Designing a nanobody against a bacterial RidA family protein

The site on this bacterial RidA family protein poses a problem of mixed chemistry. Its largely helical surface sets arginines and acidic side chains beside hydrophobic ones, so a binder must contend with both signs of charge and with nonpolar surface in a small space. Every verdict on binding here, like every structure, comes from prediction rather than measurement.

Target sequence: MSQAVRIGRQVYLSGQVALDERGEKVGPGDAEAQVRQIFRNIERLLEQAGAGLEDVALLTCYLTDAAHFPAYSAVKKEIFPGEAPAGTTVIVAGLLDPHFLLEVEVVASLD

Starting nanobody (VHH): QVQLQESGGGLVQAGGSLRLSCAASGSTSHIRVSGWYRQAPGKQRELLASIDLYGFPEYADSVKDRFTISRDNAKNTVYLQINSLKPEDTAVYYCNSITKRAREPPPDYWGQGTQVTVSS

The predicted pose of the binder on its target:
């Protein structure tokens, strides 16, 4: 499965979870640590596709528990302090691996 | 543009500690990596530590057990805690910020430096 797909001027990222560059799980029970790793992964994938964080149009966040939302919201505000992208945040029954407290899907536009 | 202002330098006895601060102002939303360098007279500027937007630090081997980099994003400030200071740590300490834009070469921004002097 591709982690990033570019179609014309649009970039689509597969949902990102808290795996580091070696594929190891990070931040057990720590939503803030997981969000920080997720956004680092997002920026890396955007760069590989010729895009950057400034190009993010839509963030879709899948939380395993509403209690994780404050960590997601706070870190997102640090990453996008003045020009937040469009966003959807939902609570889901679970992610495929119970280690992951959230997953973030990204659409970016090079316009 | 980004403006960087260092503070916290000064005179300290060997074995002492200082906390250097680097406050960023201006268009700070594009800063992706911040770093601390030092330059002693007649020597090349050397990278000591860096920290990315996500809080992941990296250190030069020469200082990784004595120096700690951290950031406070609410204050747009990066800190360098410098412990167990030795006379050879005497130098001007500079902070640096690298901005990132997908379609442009990343510009570097530098502060004017803060003097650290370690007496024996």
């Amino acid at each position: 499965m591709s982690q990033a797909v570019r179609i014309g001027r649009q970039v689509y990222l597969s949902g990102q979870v808290a795996l580091d560059e070696r594929g190891e799980k990070v931040g057990p029970g720590d939503a803030e640590a997981q969000v920080r790793q997720i956004f680092r992964n997002i920026e890396r994938l955007l760069e590989q596709a010729g895009a950057g964080l400034e190009d993010v149009a839509l963030l879709t966040c899948y939380l395993t528990d509403a209690a994780h939302f404050p960590a997601y919201s706070a870190v997102k505000k640090e990453i996008f302090p003045g020009e937040a992208p469009a966003g959807t945040t939902v609570i889901v029954a679970g992610l495929l691996d119970p280690h992951f407290l959230l997953e973030v899907e990204v659409v970016a536009s090079l316009d | 543009q980004v403006q960087l202002q260092e503070s916290g330098g000064g005179l300290v006895q060997a074995g002492g500690s200082l906390r250097l601060s680097c406050a960023a102002s201006g268009s700070t939303s594009h800063i992706r990596v911040s770093g601390w360098y030092r330059q002693a007279p007649g020597k090349q500027r050397e990278l000591l530590a860096s920290i990315d937007l996500y809080g992941f630090p990296e250190y030069a081997d020469s200082v990784k057990d004595r120096f700690t980099i951290s950031r406070d994003n609410a204050k747009n400030t990066v800190y360098l805690q410098i412990n167990s200071l030795k006379p050879e740590d005497t130098a001007v300490y500079y902070c640096n910020s690298i901005t990132k834009r997908a379609r442009e070469p990343p510009p570097d921004y530098w502060g004017q430096g803060t003097q650290v002097t370690v007496s024996s």

Residues are numbered sequentially along each chain, not by an antibody scheme. All mutations are in the binder, and each step is made on, and compared with, the best design so far.

1. Problem: Tell me if D52N compromises binding. Solution: Yes, predicted binding is compromised. Asp52 in CDR2 forms a salt bridge with target Arg40, whereas the variant has no reliable bound pose. Asparagine is similar in size but neutral, which suggests that the charge matters. Asp52 stays.

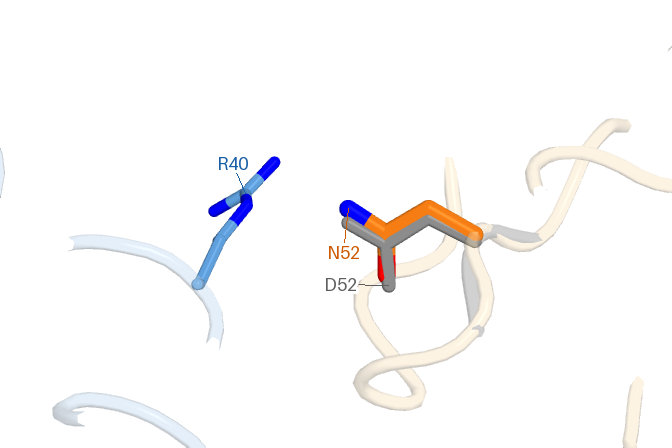
D52N is overlaid on the earlier pose beside target Arg40, with the old side chain gray, the new one orange and the target blue. The close-ups each come from a single predicted structure, whose polar contacts are dashed; the discussion ignores those that don't recur across predictions.

2. Problem: Could you assess whether R32Y+L53E makes a better or a worse binder? Solution: A worse one, by prediction. Arg32 in CDR1 pairs with target Glu43, and Leu53 in CDR2 rests against target Ile79. The variant cannot be placed with confidence and is dropped. Losing a charge pair or putting a carboxylate against a hydrophobic residue could each be responsible.

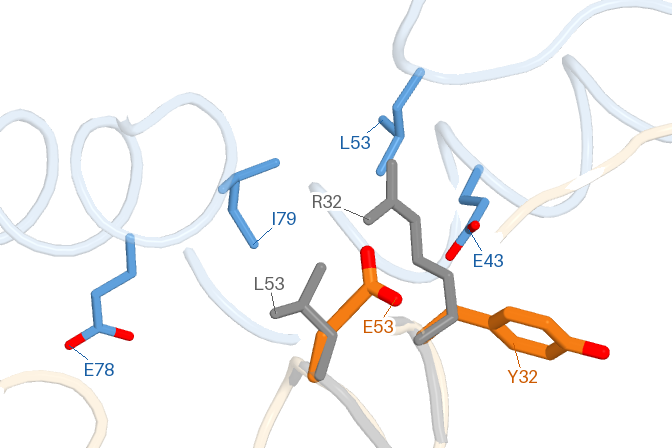
R32Y+L53E is overlaid on the earlier pose, with target Glu43, Leu53, Glu78 and Ile79.

3. Problem: If I introduce D52V+F56Y, what happens to binding? Solution: Predicted binding decreases. Phe56 in CDR2 lies against target Arg36, Gln37 and Arg40. Tyrosine adds a hydroxyl to that ring, while valine removes the charge facing Arg40. No dependable pose emerges, and the pair is discarded. Given step 1, the lost charge may be explanation enough.

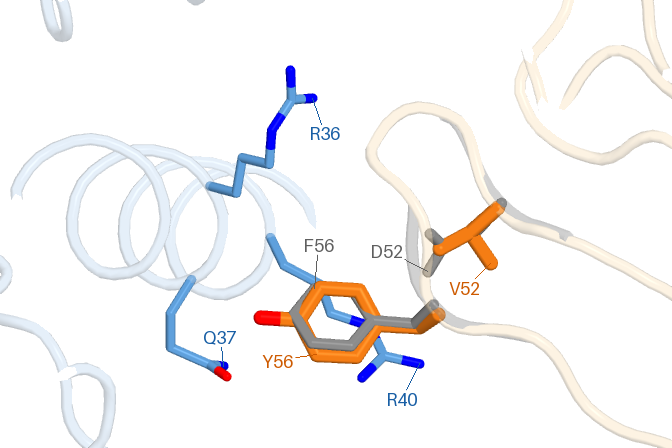
D52V+F56Y is overlaid on the earlier pose, with target Arg36, Gln37 and Arg40.

4. Problem: Should I worry about binding with Y54L+R103K? Solution: Yes, it is predicted to worsen. Tyr54 in CDR2 contacts target Phe39, Arg40, Glu43 and Ile79 and hydrogen-bonds to Glu43, while Arg103 in CDR3 pairs with target Asp55. The variant's placement is uncertain, and neither mutation is kept. Leucine lacks the broad ring and lysine the guanidinium group, and either loss may count.

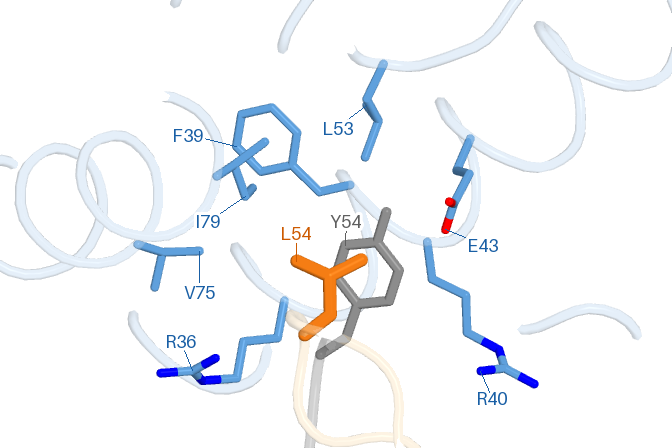
Y54L is shown among target residues including Phe39, Arg40, Glu43 and Ile79.

5. Problem: Tell me whether Y54H+F56V compromises binding. Solution: It does, in the prediction. Both original rings press on the target helix carrying Arg40, and the smaller replacements probably cover it less well. The variant finds no convincing pose and is set aside.

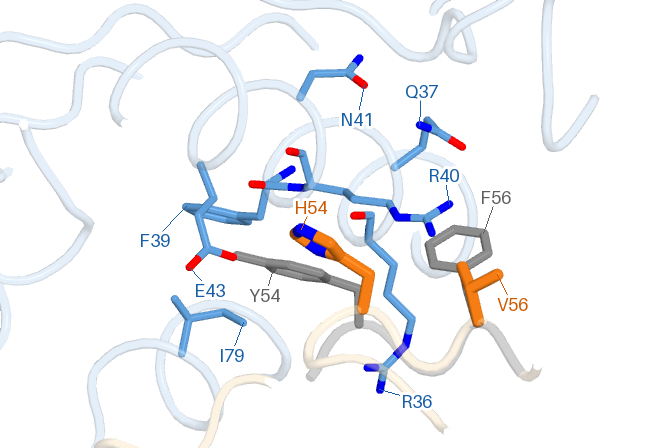
Y54H+F56V is overlaid on the earlier pose, with target residues including Arg36, Phe39, Arg40 and Glu43.

6. Problem: Does L53V+F56S turn this into a better or a worse binder? Solution: A worse binder is predicted. Valine shortens the side chain that reaches target Ile79, and serine removes the ring lying against target Arg36, Gln37 and Arg40. Lost packing is plausible, though there is no trustworthy pose to confirm it. The starting design remains the best design so far.

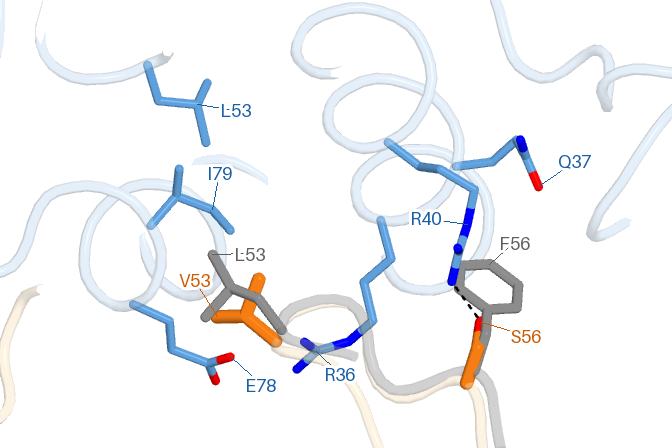
L53V+F56S is shown with target residues including Arg36, Gln37, Arg40 and Ile79.

7. Problem: Suppose I introduce Y54F+G55R. What happens to binding? Solution: Predicted binding increases. Phe54 gives up the hydrogen bond to target Glu43 but keeps the tyrosine's packing partners and adds target Leu53. Next door in CDR2, Gly55 has no steady contact, whereas Arg55 forms a salt bridge with target Glu78 and lies against target Arg36 despite their like charges. Either mutation may supply the gain, and both are carried forward.

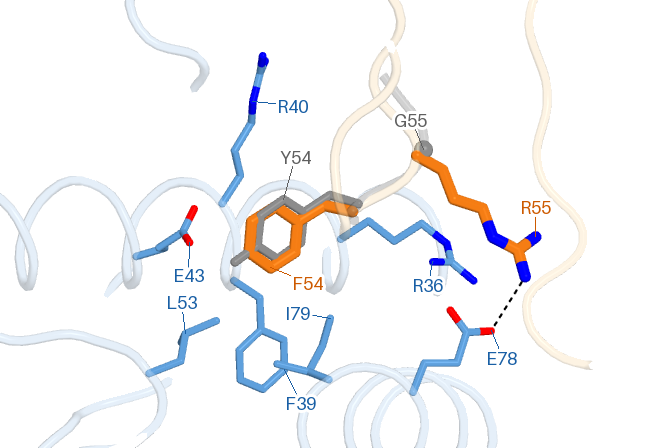
Y54F+G55R is shown with target residues including Arg36, Phe39, Glu43, Leu53 and Glu78.

8. Problem: Is L53I+R55S any cause for worry? Solution: Yes, binding is expected to worsen. Ile53 still contacts target Ile79, but Ser55 only grazes target Arg36 and loses the bridge to target Glu78. This points to position 55, although the pair does not isolate it. Neither mutation is kept.

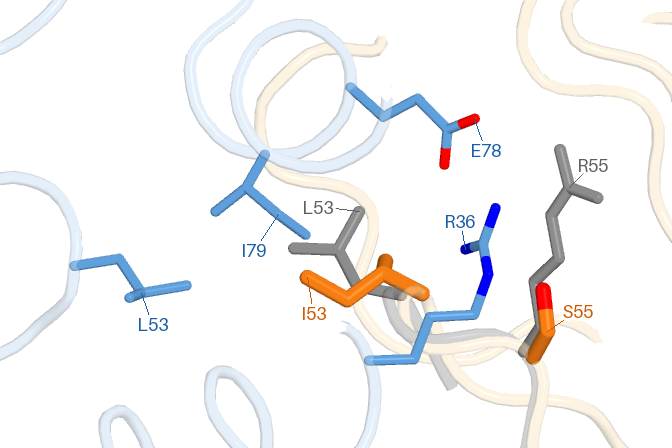
L53I+R55S is shown with target Arg36, Leu53, Glu78 and Ile79.

9. Problem: Tell me if R55D+A102N compromises binding. Solution: Yes, predicted binding is severely compromised. Asp55 reverses the charge that pairs with target Glu78. Ala102 in CDR3 sits against target Ala51 and makes a backbone hydrogen bond to target Glu54, a close approach that asparagine may crowd. The variant has no reliable pose and is dropped.

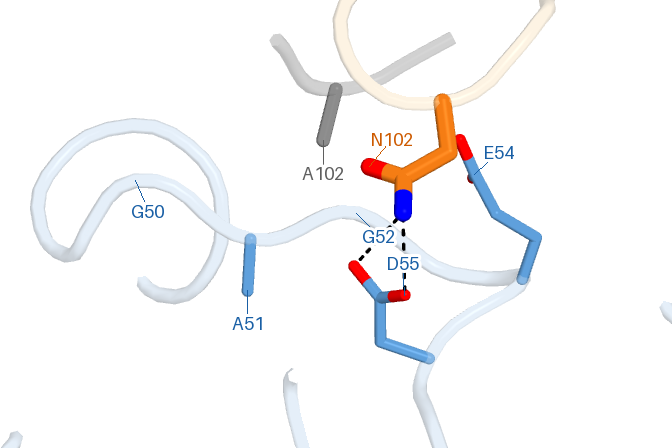
A102N is shown with target Gly50, Ala51, Gly52, Glu54 and Asp55.

10. Problem: Could you assess whether F54W+R103H gives a better or a worse binder? Solution: A far worse one, as modelled. Tryptophan may be too large for the space Phe54 fills near target Phe39 and Ile79, and mostly neutral histidine is a poor substitute for arginine opposite target Asp55. No clear pose shows which matters more, and both are discarded.

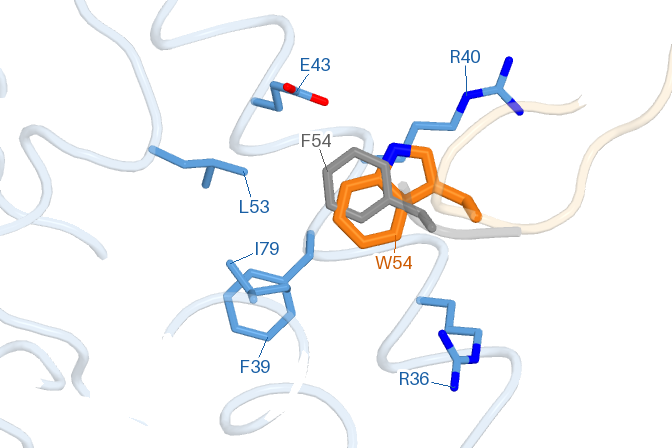
F54W is shown with target Arg36, Phe39, Arg40, Glu43, Leu53 and Ile79.

11. Problem: What happens to binding if I introduce P107E? Solution: It is predicted to increase. Neither proline nor glutamate at this CDR3 position touches the target steadily. Elsewhere, binder Arg103 gains a hydrogen bond to the backbone of target Gly50, while binder Lys100 loses its packing against target Glu47. Replacing a rigid proline may let the loop settle differently. Glu107 is carried forward.

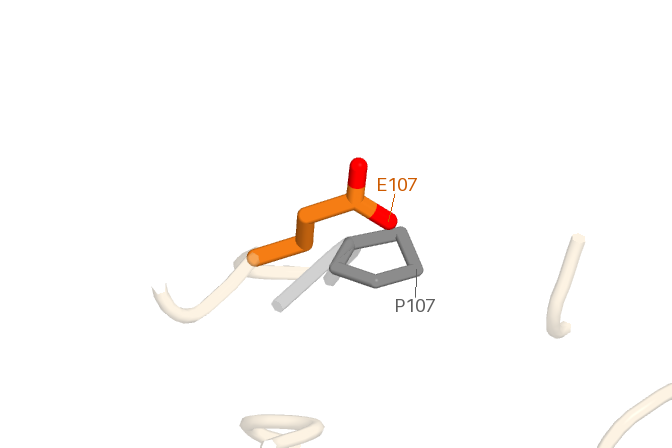
P107E is shown with no target residue close enough to be drawn.

12. Problem: Should I worry about binding with F56W? Solution: Yes, it is predicted to worsen greatly. Phe56 fits against target Arg36, Gln37 and Arg40, but with tryptophan the binder cannot be placed confidently. This lone mutation suggests that ring size and shape matter beyond simply being aromatic. Phe56 stays.

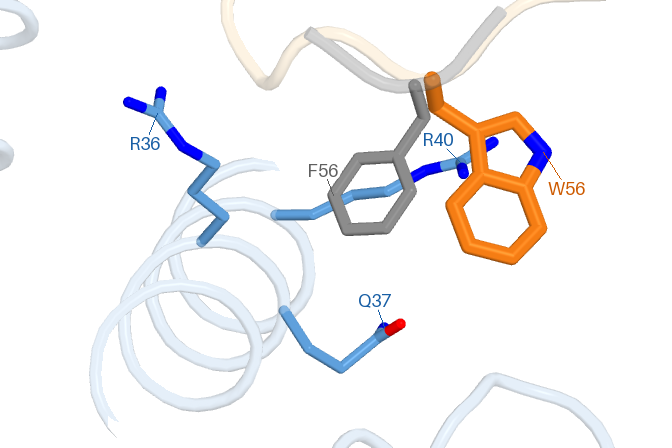
F56W is shown with target Arg36, Gln37 and Arg40.

13. Problem: Tell me whether R32K compromises binding. Solution: No, predicted binding is essentially intact. By now Arg32 forms salt bridges with target Glu43 and Glu54, whereas Lys32 only brushes target Glu43 and Leu53. The contacts do not explain the tolerance, though positive charge near these acids may suffice. With no gain, Arg32 stays.

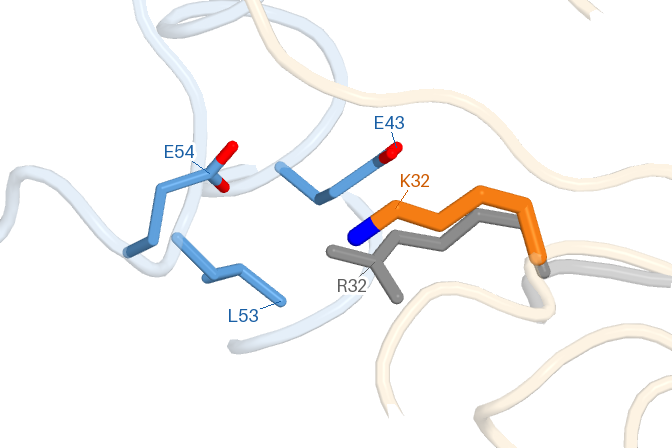
R32K is shown with target Glu43, Leu53 and Glu54.

14. Problem: Does K100T+A102K make a better or a worse binder? Solution: A far worse binder is predicted. In CDR3, Thr100 trades a glancing contact with target Glu47 for one with target Glu54. Lys102 gains a salt bridge to target Asp55 but loses alanine's packing and backbone hydrogen bond. Binder Arg103 shifts its hydrogen bond from the backbone of target Gly50 to that of Leu110 and nears the like charge of target Arg9, while binder Arg32 loses its bridge to target Glu43. The rearrangement seems to cost more than the new bridge earns, and the pair is dropped.

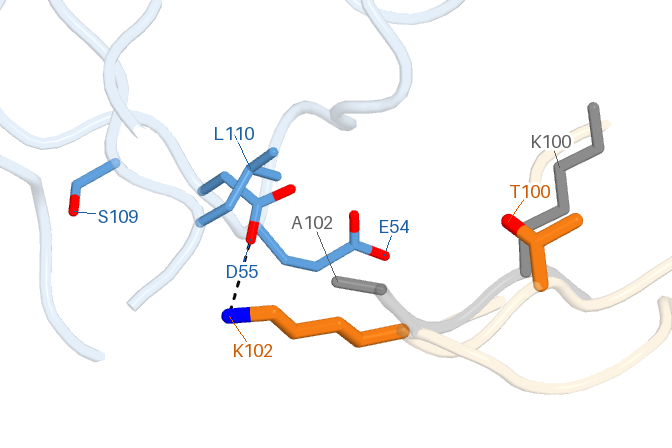
K100T+A102K is shown with the old binder overlaid on the new pose, beside target Glu54, Asp55, Ser109 and Leu110.

15. Problem: Suppose I introduce H30F+T99S. What happens to binding? Solution: Predicted binding increases. In CDR1, His30 scarcely reaches target Glu54, whereas Phe30 rests against it. Position 99 in CDR3 has no steady contact before or after. The new packing is the likelier cause, but an indirect effect of Ser99 is possible. Both are carried forward.

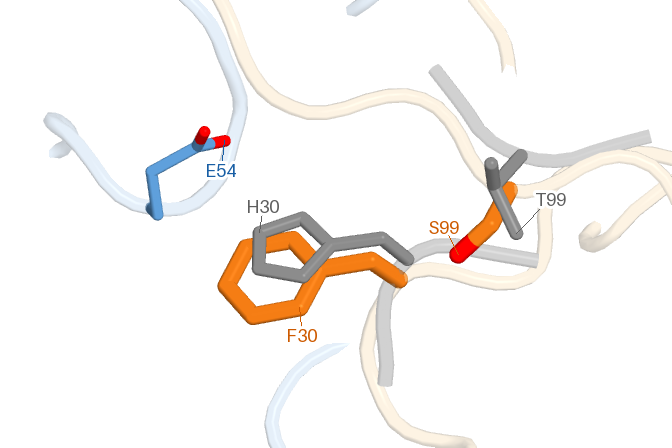
H30F+T99S is shown with target Glu54.

16. Problem: Is L53M any cause for worry? Solution: No, it seems to leave predicted binding alone. Methionine keeps the contact with target Ile79 and adds one with target Leu53, perhaps offset by the cost of ordering a more flexible side chain. The binder keeps its leucine.

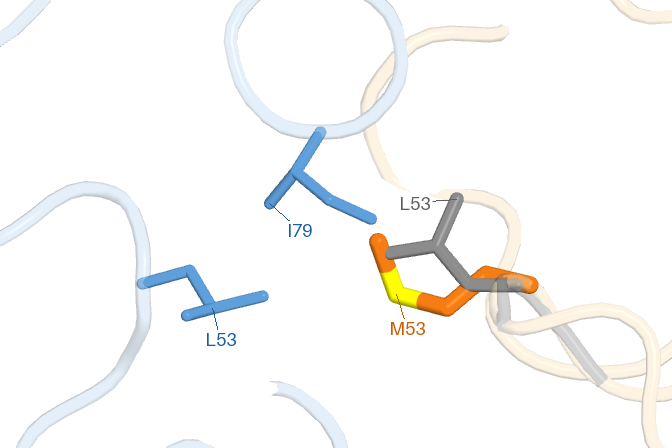
L53M is shown with target Leu53 and Ile79.

17. Problem: Tell me if K100V compromises binding. Solution: Yes, predicted binding is weaker. Lys100 only skims target Glu47, and Val100 has no steady contact. So slight a contact hardly explains the loss, though longer-range attraction or loop shape may contribute. Lys100 stays.

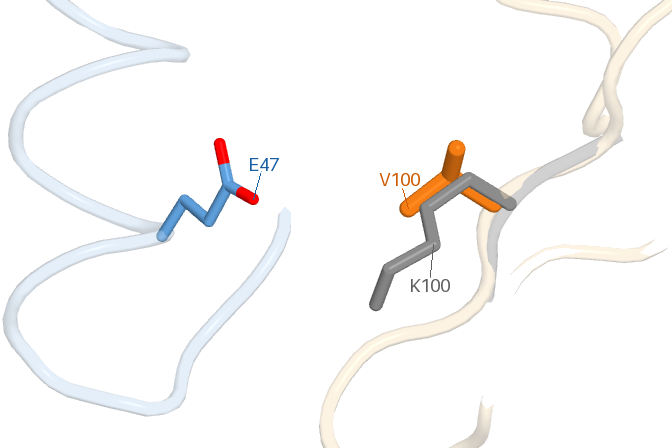
K100V is shown with target Glu47.

The best design overall comes from step 15. It carries H30F+Y54F+G55R+T99S+P107E, has a confidently modelled interface and is predicted to bind far better than the starting nanobody.

Final sequence: QVQLQESGGGLVQAGGSLRLSCAASGSTSFIRVSGWYRQAPGKQRELLASIDLFRFPEYADSVKDRFTISRDNAKNTVYLQINSLKPEDTAVYYCNSISKRAREPPEDYWGQGTQVTVSS

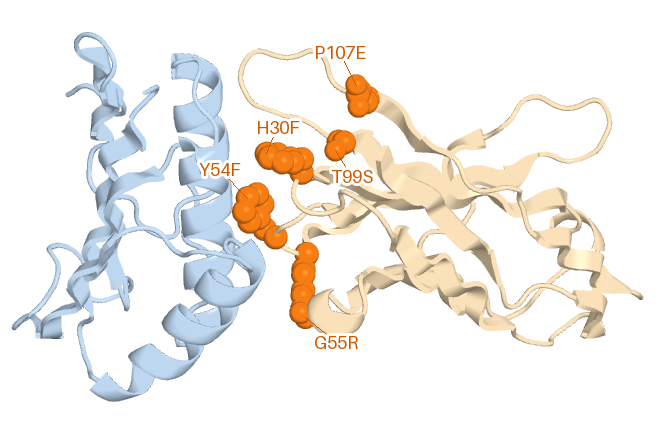
The final complex is shown with the target pale blue, the binder pale orange and the side chains that differ from the start as orange spheres.

What does this target want from a binder? The predictions favor a CDR2 that combines charge pairs with close packing: Asp52 opposite target Arg40, Arg55 opposite target Glu78, leucine or methionine at 53 against target Ile79, and phenylalanines at 54 and 56 along the target helix spanning Arg36 to Glu43. Framework Asn73 adds a hydrogen bond to target Glu78.

Around that core, they favor Phe30 and a positive residue at 32 in CDR1, near the target's glutamates. In CDR3 they favor Lys100, a small Ala102 against target Ala51, Arg103 reaching target Gly50 and Asp55, and glutamate over proline at 107.

They argue most directly against neutralizing binder Asp52, enlarging Phe56 to tryptophan and replacing Lys100 with valine. On the less certain evidence of paired mutations, they also discourage shrinking either CDR2 ring, enlarging binder residue 54 or 102, and giving up the binder's arginines at 55 and 103.